Redesigning an antibody Fv against an archaeal cyclophilin-like protein

The surface this antibody covered, on an archaeal cyclophilin TM1367-like domain-containing protein, was built mostly from strands and loops, with exposed aromatic and aliphatic side chains alongside charged ones. Every structure here was predicted and every change in binding computed from it, so nothing was measured.

Target sequence: MGNRISFLIGNIEFEAELNDSDTANAVWLAAPFTSYTNIWGGEIYFEIPVKTRLENGRRIMTPGEIAYWPEGQALCIFFGPTPVGKGDKPVAISDVTPIGKVDGPIEILESVGDRTKVTVRIA

Starting Fv: VH: EVQLVESGGGLVQPGGSLRLSCAASGFTFSSLFMHWVRQAPGKGLEWVAYIDLELGSTDYADSVKGRFTISADTSKNTAYLQMNSLRAEDTAVYYCARGNLSRGPPYAFVFKYWGQGTLVTVSS VL: DIQMTQSPSSLSASVGDRVTITCRASQDINKDLAWYQQKPGKAPKLLIYSADKLQSGVPSRFSGSGSGTDFTLTISSLQPEDFATYYCQQTNQAPLTFGQGTKVEIK

Predicted complex (target, then binder):
Amino acid sequence: MGNRISFLIGNIEFEAELNDSDTANAVWLAAPFTSYTNIWGGEIYFEIPVKTRLENGRRIMTPGEIAYWPEGQALCIFFGPTPVGKGDKPVAISDVTPIGKVDGPIEILESVGDRTKVTVRIA
Amino acid sequence: EVQLVESGGGLVQPGGSLRLSCAASGFTFSSLFMHWVRQAPGKGLEWVAYIDLELGSTDYADSVKGRFTISADTSKNTAYLQMNSLRAEDTAVYYCARGNLSRGPPYAFVFKYWGQGTLVTVSS
Amino acid sequence: DIQMTQSPSSLSASVGDRVTITCRASQDINKDLAWYQQKPGKAPKLLIYSADKLQSGVPSRFSGSGSGTDFTLTISSLQPEDFATYYCQQTNQAPLTFGQGTKVEIK
């Protein structure tokens, strides 16, 4: 069991299990914090108060994955195809650091609104 | 500073081929998208194609699918547009363009940087 | 494919006038819209991105608004250097598409 965080976005709440990356640990230590969502196809992203360098970078993701995007200083939650991908898998705009996965059904993420307050807490 | 310079335009007969180049400088990483956008004389802007420089994936406007191929040589920091089976309606100034990744994912499709354009004339 | 329709196709205005140009998308594109200015013989110049965010170095008399399908570019007090053609572009998904353009001319 890795460290856990929770997300509250409007009336939608869910948890995630973080991996053991340095970036995942930095996010866990920075919680609680708030931000505002951006929607990009099957990706939710928002700026966070964490600045780390890329580690284990990749762009091809799996639905439910959470990653850190150094170029935007942002946390990304992938739940479906993005506009730059050609297939079923989410594709990030540039290399991201995988930091964890959402627990449970991810279909609720399709209902997350743009520019909605997100609160990140230790679970 | 980002700079984009197109070359390779000229006069070509219908059914002919031409290859455009876009030399880029000032980029800090290879994950950028490169686009071609064209403008027929006296007409509006039309997006043609993009390439994901890292993954190599591409997409094209319907008007050019099967005839045009976008590619890149990252060691030369250059993108290409191979244009085959050219038609009169392909006559245009061709611009290469780049988004701005530092502003978020949708900005890959927002054209902050443009080259000067290169003219392609398809005439019998 | 997402079609972008600009209105008007052209307009005549005087220096100091407030100018409004509209752009309509054939489907919901959230705020994924950019505005460009183009002068004859030049490449387009980015003015507005994300519907309402001003690009660095662009004068504050330019503003954008809208979301979903209906978008507006406003020039609050037209200057001599603003006589140009303006294009909207949806940035939501490929194939990327532009409006047909709006030419702003001296009255």
């Amino acid at each position: 069991m890795g460290n856990r965080i929770s997300f509250l976005i409007g009336n939608i709440e869910f948890e995630a299990e973080l991996n053991d990356s340095d970036t995942a640990n930095a996010v866990w230590l920075a919680a609680p914090f708030t931000s505002y969502t951006n929607i990009w196809g099957g990706e939710i992203y928002f700026e966070i108060p964490v600045k780390t360098r890329l580690e284990n970078g990749r762009r091809i993701m799996t639905p439910g994955e959470i990653a850190y995007w150094p170029e935007g200083q942002a946390l990304c939650i992938f739940f479906g195809p993005t506009p730059v991908g050609k297939g079923d898998k989410p594709v990030a705009i540039s290399d991201v650091t995988p930091i964890g996965k959402v627990d449970g059904p991810i279909e609720i993420l399709e209902s997350v609104g743009d520019r909605t307050k997100v609160t990140v807490r230790i679970a | 500073e980002v700079q984009l310079v197109e070359s390779g335009g000229g006069l070509v007969q219908p059914g002919g081929s031409l290859r455009l180049s876009c030399a880029a400088s000032g980029f800090t990483f290879s994950s950028l998208f490169m686009h071609w956008v064209r403008q027929a004389p006296g007409k509006g802007l039309e997006w043609v194609a993009y390439i994901d420089l890292e993954l190599g994936s591409t997409d094209y406007a319907d008007s050019v699918k099967g005839r045009f191929t976008i590619s890149a040589d990252t060691s030369k920091n250059t993108a290409y547009l191979q244009m085959n089976s050219l038609r009169a309606e392909d006559t245009a100034v061709y611009y290469c363009a780049r988004g701005n990744l530092s502003r978020g994912p949708p900005y890959a499709f927002v054209f902050k940087y443009w080259g000067q354009g290169t003219l392609v004339t398809v005439s019998s | 494919d997402i079609q972008m329709t600009q209105s008007p196709s052209s307009l005549s205005a005087s220096v100091g006038d407030r100018v409004t140009i509209t752009c309509r998308a054939s489907q919901d594109i959230n705020k994924d819209l950019a505005w460009y200015q183009q002068k004859p013989g030049k490449a387009p110049k980015l003015l507005i991105y994300s519907a309402d965010k001003l690009q660095s170095g662009v004068p504050s008399r330019f503003s954008g608004s809208g979301s979903g399908t209906d978008f507006t570019l406003t020039i609050s007090s037209l200057q001599p250097e603003d006589f140009a053609t303006y294009y909207c572009q949806q940035t939501n998904q490929a194939p990327l598409t532009f409006g047909q353009g709006t030419k702003v001319e001296i009255k």

Numbering runs sequentially along each chain and follows no antibody scheme. At the start, heavy-chain P105 in CDR-H3 lay against target W40, Y45, W69 and I93, and heavy-chain F33 covered target V84 and I93. In CDR-H2, heavy-chain D52 and E54 formed salt bridges with target R59. Each mutant was made from, and compared with, the best design so far, which I call the template.

One would expect heavy-chain R103K + light-chain N92F to bind more tightly than the starting template. Neither arginine nor lysine at that CDR-H3 position held a steady contact, and the CDR-L3 phenylalanine only grazed target P83, as the asparagine had. The contacts did not explain the gain, but both replacements entered the template.

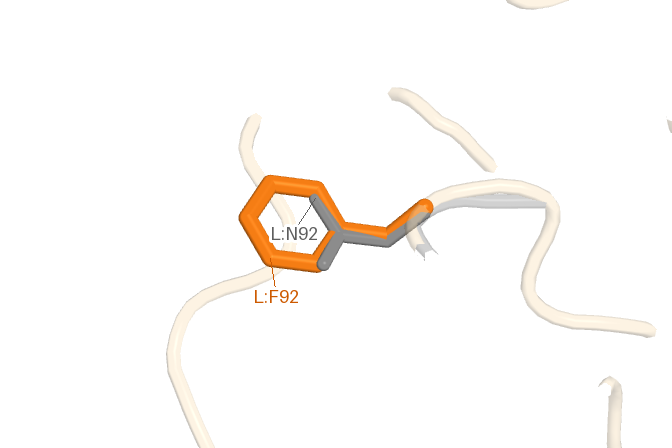
Light-chain N92F, with the old side chain gray and the new one orange; target residues, blue in the close-ups, are too distant to appear here. Throughout, dashed lines are the polar contacts of just the one model drawn; the text counts only contacts that most of the models share.

For heavy-chain S30R + G104R, we'd expect far weaker binding than the template's. The serine had made no steady contact, while the glycine had brushed target Y45 and W69. The mutant could not be placed reliably, so it is only an inference that arginine was too bulky beside those rings.

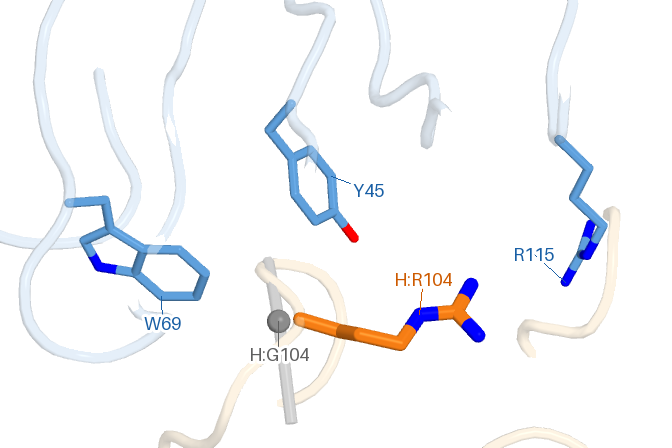
Heavy-chain G104R with target Y45, W69 and R115.

With heavy-chain L55Q + light-chain F92I, predicted affinity worsened. The glutamine still lay against target R59 and the isoleucine still skimmed target P83, but heavy-chain E54 lost its salt bridge to that arginine. The leucine may have helped hold the charged pair in place.

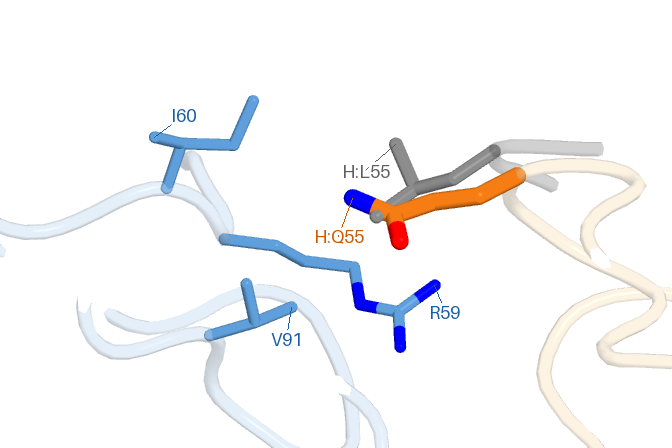
Heavy-chain L55Q with target R59, I60 and V91.

The modelled effect of heavy-chain E54D + light-chain K31N was to improve binding. The shorter acid kept the bridge to target R59 and remained near the like charge of target D95. In CDR-L1, the lysine had pressed against positively charged target R115, whereas the asparagine hydrogen-bonded to target D114. Trading repulsion for a hydrogen bond plausibly helped, though neither replacement was tested alone. Both were carried forward.

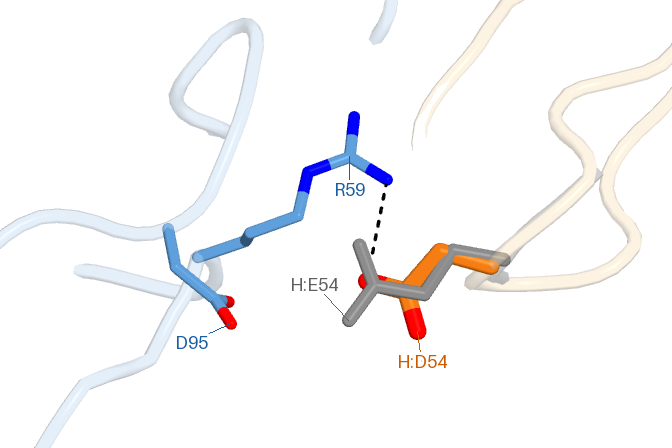
Heavy-chain E54D with target R59 and D95.

Heavy-chain D52N + S57K would be expected to bind far more weakly than the template. The aspartate had paired with target R59, and the serine had rested on target K86. No dependable pose emerged, but removing an acid and adding a base probably suited this positive patch poorly.

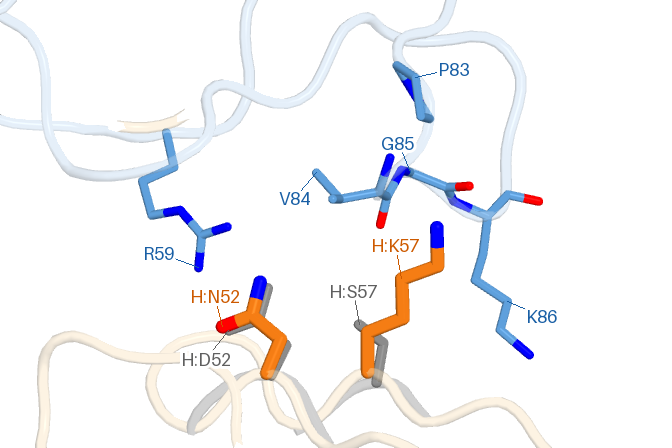
Heavy-chain D52N + S57K laid onto the template's pose, with target R59, P83, V84, G85 and K86.

For heavy-chain D54W + A108F, the prediction was much weaker binding, with no trustworthy placement. The tryptophan removed a charge partner of target R59, and the phenylalanine put a large ring where alanine had fitted against target I93. Lost attraction, crowding or both could have been responsible.

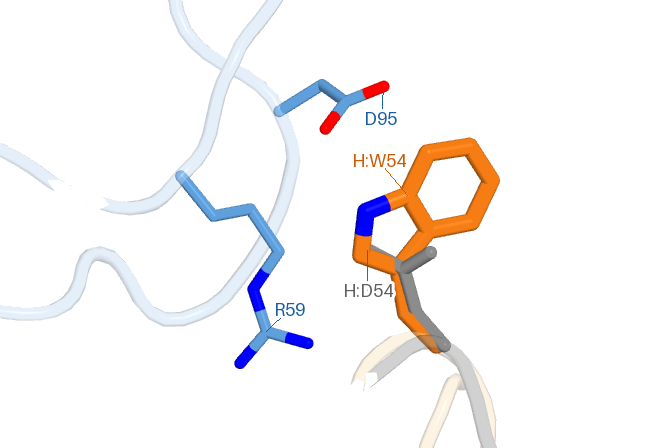
Heavy-chain D54W with target R59 and D95.

Next came heavy-chain T58Y + P105V, and computed affinity fell. The tyrosine kept the backbone hydrogen bond to target K86. The valine, however, only grazed target Y45 and W69, giving up the proline's broad hydrophobic seat. New contacts, from heavy-chain L32 to target R59 and from heavy-chain K103 to target G72 and Q73, apparently did not compensate.

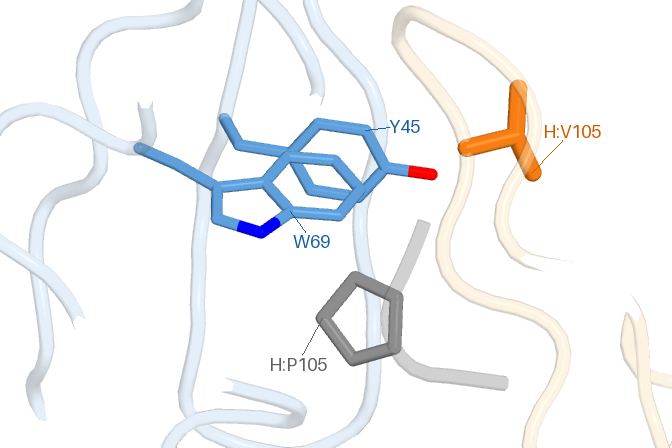
Heavy-chain P105V with target Y45 and W69, the template laid onto the mutant's pose.

What heavy-chain D54Y + light-chain D52N did to predicted binding was reduce it sharply. The aspartates had formed salt bridges with target R59 and R115, respectively. The mutant's pose was too uncertain to read, but taking the countercharge from each arginine seems a likely cause.

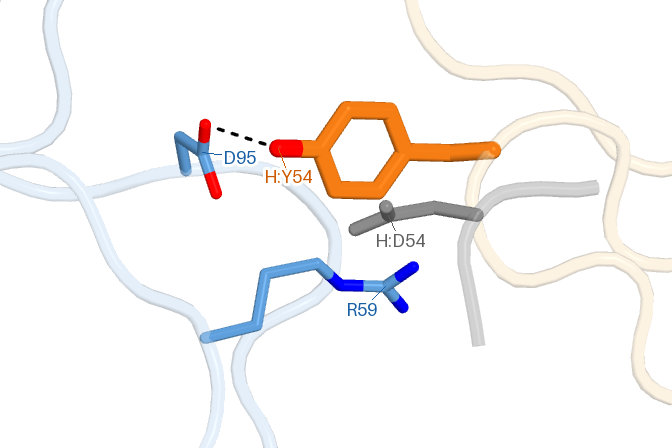
Heavy-chain D54Y with target R59 and D95.

One would expect heavy-chain L55F + G104A to bind much less tightly than the template. The leucine had leaned on target R59, and the glycine had sat at the edge of target Y45 and W69. No convincing complex resulted. Perhaps the phenyl ring fitted badly, or CDR-H3 needed a backbone shape that glycine adopts most easily.

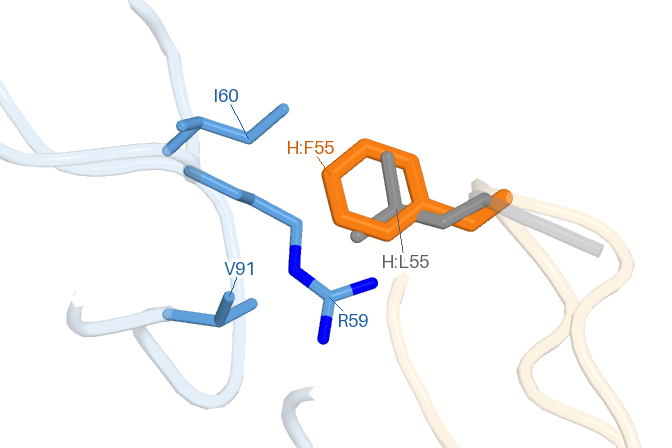
Heavy-chain L55F with target R59, I60 and V91.

For heavy-chain F33Y + G104Q, we'd expect far weaker binding, and the pose was again unresolved. Tyrosine added a hydroxyl where phenylalanine had covered nonpolar target V84 and I93. Burying that group could be costly, but so could replacing the glycine beside the target's aromatic rings.

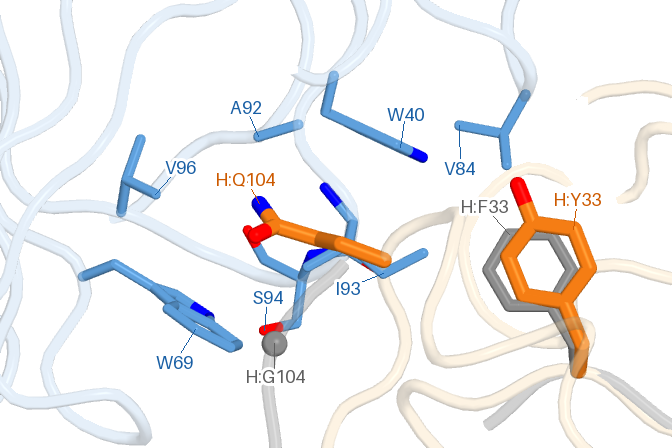
Heavy-chain F33Y + G104Q laid onto the template's pose, with target residues including W40, W69, V84 and I93.

With heavy-chain Y50M + T58D, predicted affinity was about maintained, and the template stayed. The methionine lost the tyrosine's glancing contact with target P83 and V84, while the aspartate kept the backbone hydrogen bond to target K86. Presumably the lost contact was marginal, and a backbone bond can survive a change of side chain.

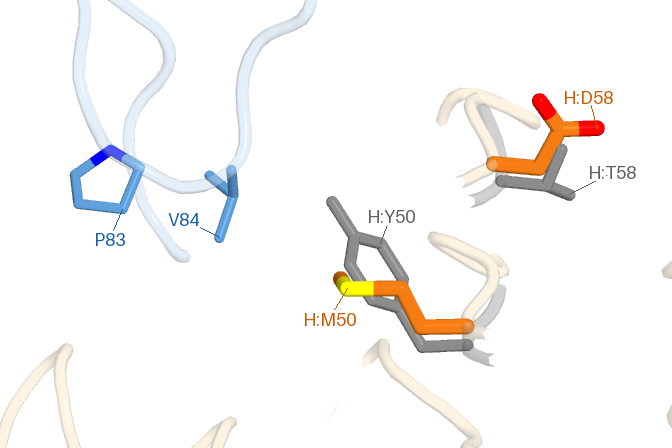
Heavy-chain Y50M + T58D with target P83 and V84.

The computed effect of heavy-chain S102D + P105V was a large loss of binding. The serine had just reached target E71; the aspartate, possibly repelled by it, held no steady contact. The valine left the proline's aromatic seat and merely brushed that glutamate. The pose shifted, and light-chain N30 and N31 lost their hydrogen bonds to target D114, suggesting that CDR-H3 helped position the whole Fv.

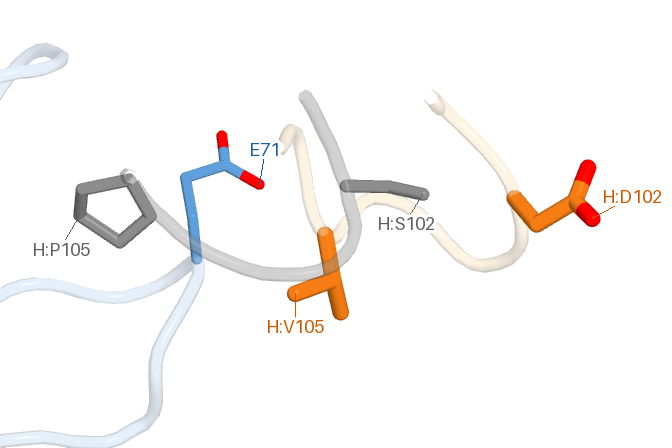
Heavy-chain S102D + P105V with target E71, the template laid onto the mutant's pose.

Heavy-chain D52S + T58V would be expected to bind far more weakly than the template. Serine reduced the salt bridge with target R59 to a hydrogen bond, and valine only skimmed target K86, without the backbone bond. Light-chain N30 also let go of target D114. These polar losses seemingly outweighed new packing of heavy-chain P106 on target Y45.

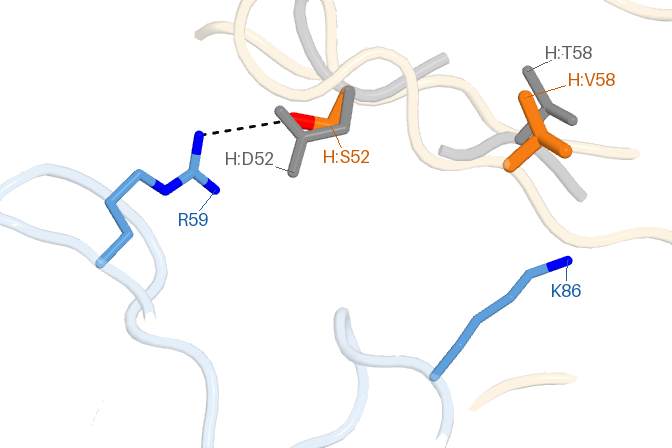
Heavy-chain D52S + T58V with target R59 and K86.

For heavy-chain L101I + light-chain N30L, we'd expect stronger binding than the template's. Where the heavy-chain leucine had met only target I93, isoleucine, branched nearer the backbone, also reached target W69 and E71. The light-chain replacement exchanged a hydrogen bond to target D114 for packing on target I39. Heavy-chain L32 also settled against target S94, and light-chain N31 against target R115. Broader packing probably explained the gain, and both replacements joined the template.

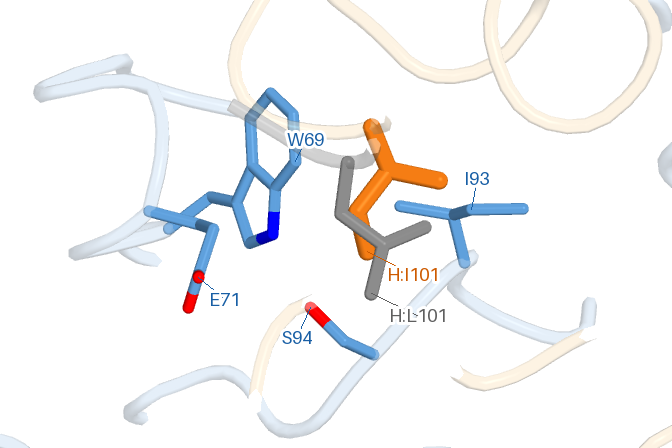
Heavy-chain L101I with target W69, E71, I93 and S94.

Then came heavy-chain G56D + G104H, and modelled affinity worsened. The aspartate, like the glycine before it, had no steady partner. The histidine gained a hydrogen bond to target Y45, but heavy-chain L32 and A108 came off target S94 and I93, respectively, and light-chain N31 lost its bond to target D114.

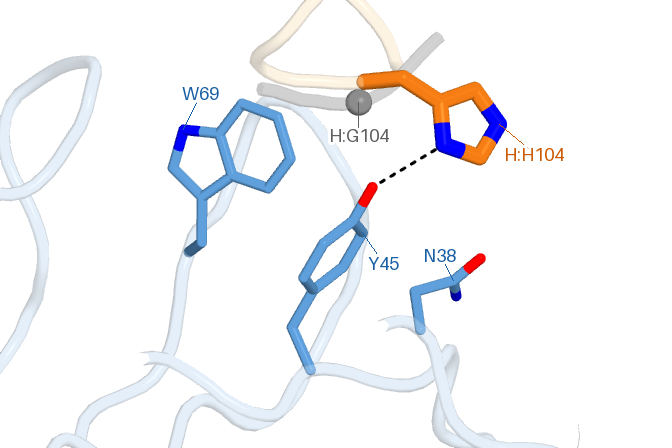
Heavy-chain G104H with target N38, Y45 and W69.

What heavy-chain G104H + light-chain Q93K did to predicted binding was reduce it. The histidine both packed against and hydrogen-bonded to target Y45, and the lysine grazed target P83 where glutamine had made no steady contact. Although light-chain K53 no longer sat near the like charge of target R115, heavy-chain L32 again lost target S94, and light-chain N31 target D114. Accommodating the histidine may have cost contacts elsewhere.

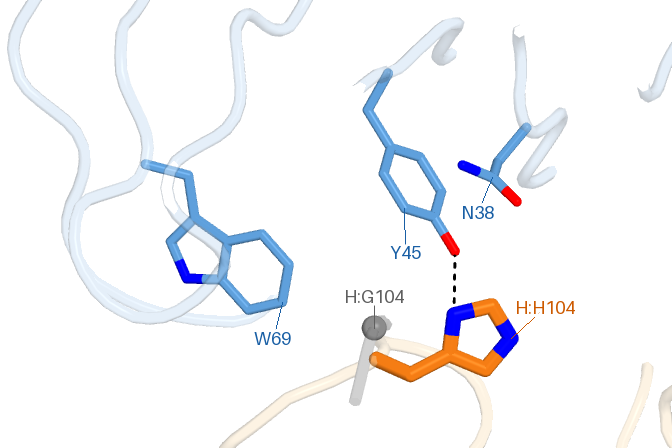
Heavy-chain G104H in this mutant, with target N38, Y45 and W69.

One would expect heavy-chain N100L + G104H to bind far more weakly than the template. Neither the asparagine nor the leucine steadily engaged the target, and the histidine only brushed target W69. Heavy-chain I101 lost its packing on target I93. The bond from light-chain N31 to target D114 went too, as in every mutant with this histidine, which pointed to a shared disturbance.

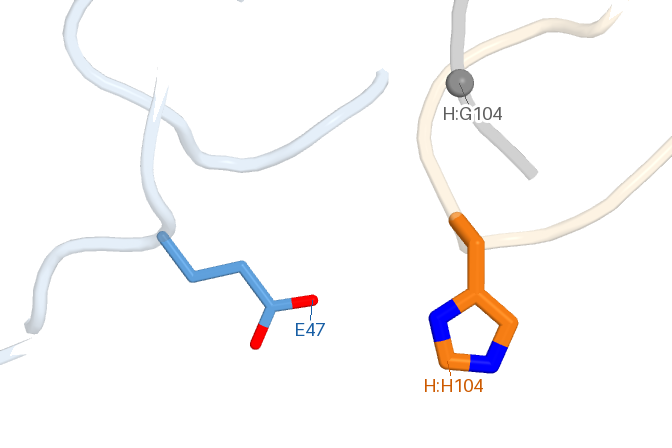
Heavy-chain G104H with target E47, the template laid onto the mutant's pose.

The best design overall carried heavy-chain E54D + L101I + R103K and light-chain N30L + K31N + N92F. It was predicted to bind far better than the start, with moderate confidence in the modelled interface.

Final Fv: VH: EVQLVESGGGLVQPGGSLRLSCAASGFTFSSLFMHWVRQAPGKGLEWVAYIDLDLGSTDYADSVKGRFTISADTSKNTAYLQMNSLRAEDTAVYYCARGNISKGPPYAFVFKYWGQGTLVTVSS VL: DIQMTQSPSSLSASVGDRVTITCRASQDILNDLAWYQQKPGKAPKLLIYSADKLQSGVPSRFSGSGSGTDFTLTISSLQPEDFATYYCQQTFQAPLTFGQGTKVEIK

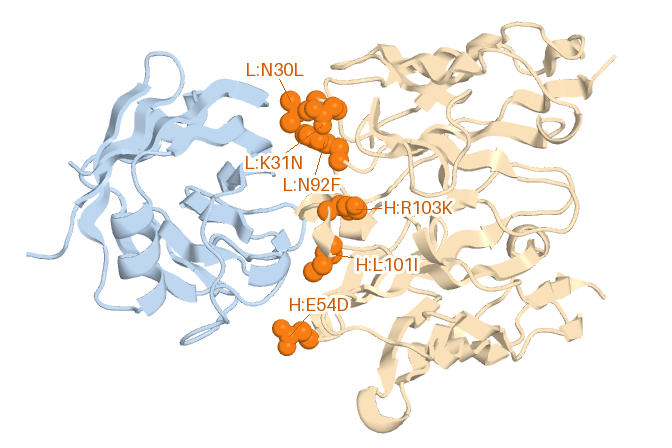
The final complex, with the target pale blue, the binder pale orange and side chains that differ from the start as orange spheres.

Because replacements came in pairs, the preferences of single positions remain inferences. The predictions favored a hydrophobic center, with heavy-chain P105 and P106 on the target's aromatic patch, heavy-chain I101 and A108 on target I93, and heavy-chain F33 and F109 on target V84. Around it they favored acids facing arginines: heavy-chain D52 and D54, supported by L55, at target R59, and light-chain D52 at target R115. They also favored nonpolar light-chain L30 at target I39, neutral light-chain N31 at target D114 and R115, and an intact backbone bond from heavy-chain position 58 to target K86. The changes they disfavored were neutralizing those acids, exchanging heavy-chain P105 for valine, and giving heavy-chain G104 a side chain, even one that made a new hydrogen bond.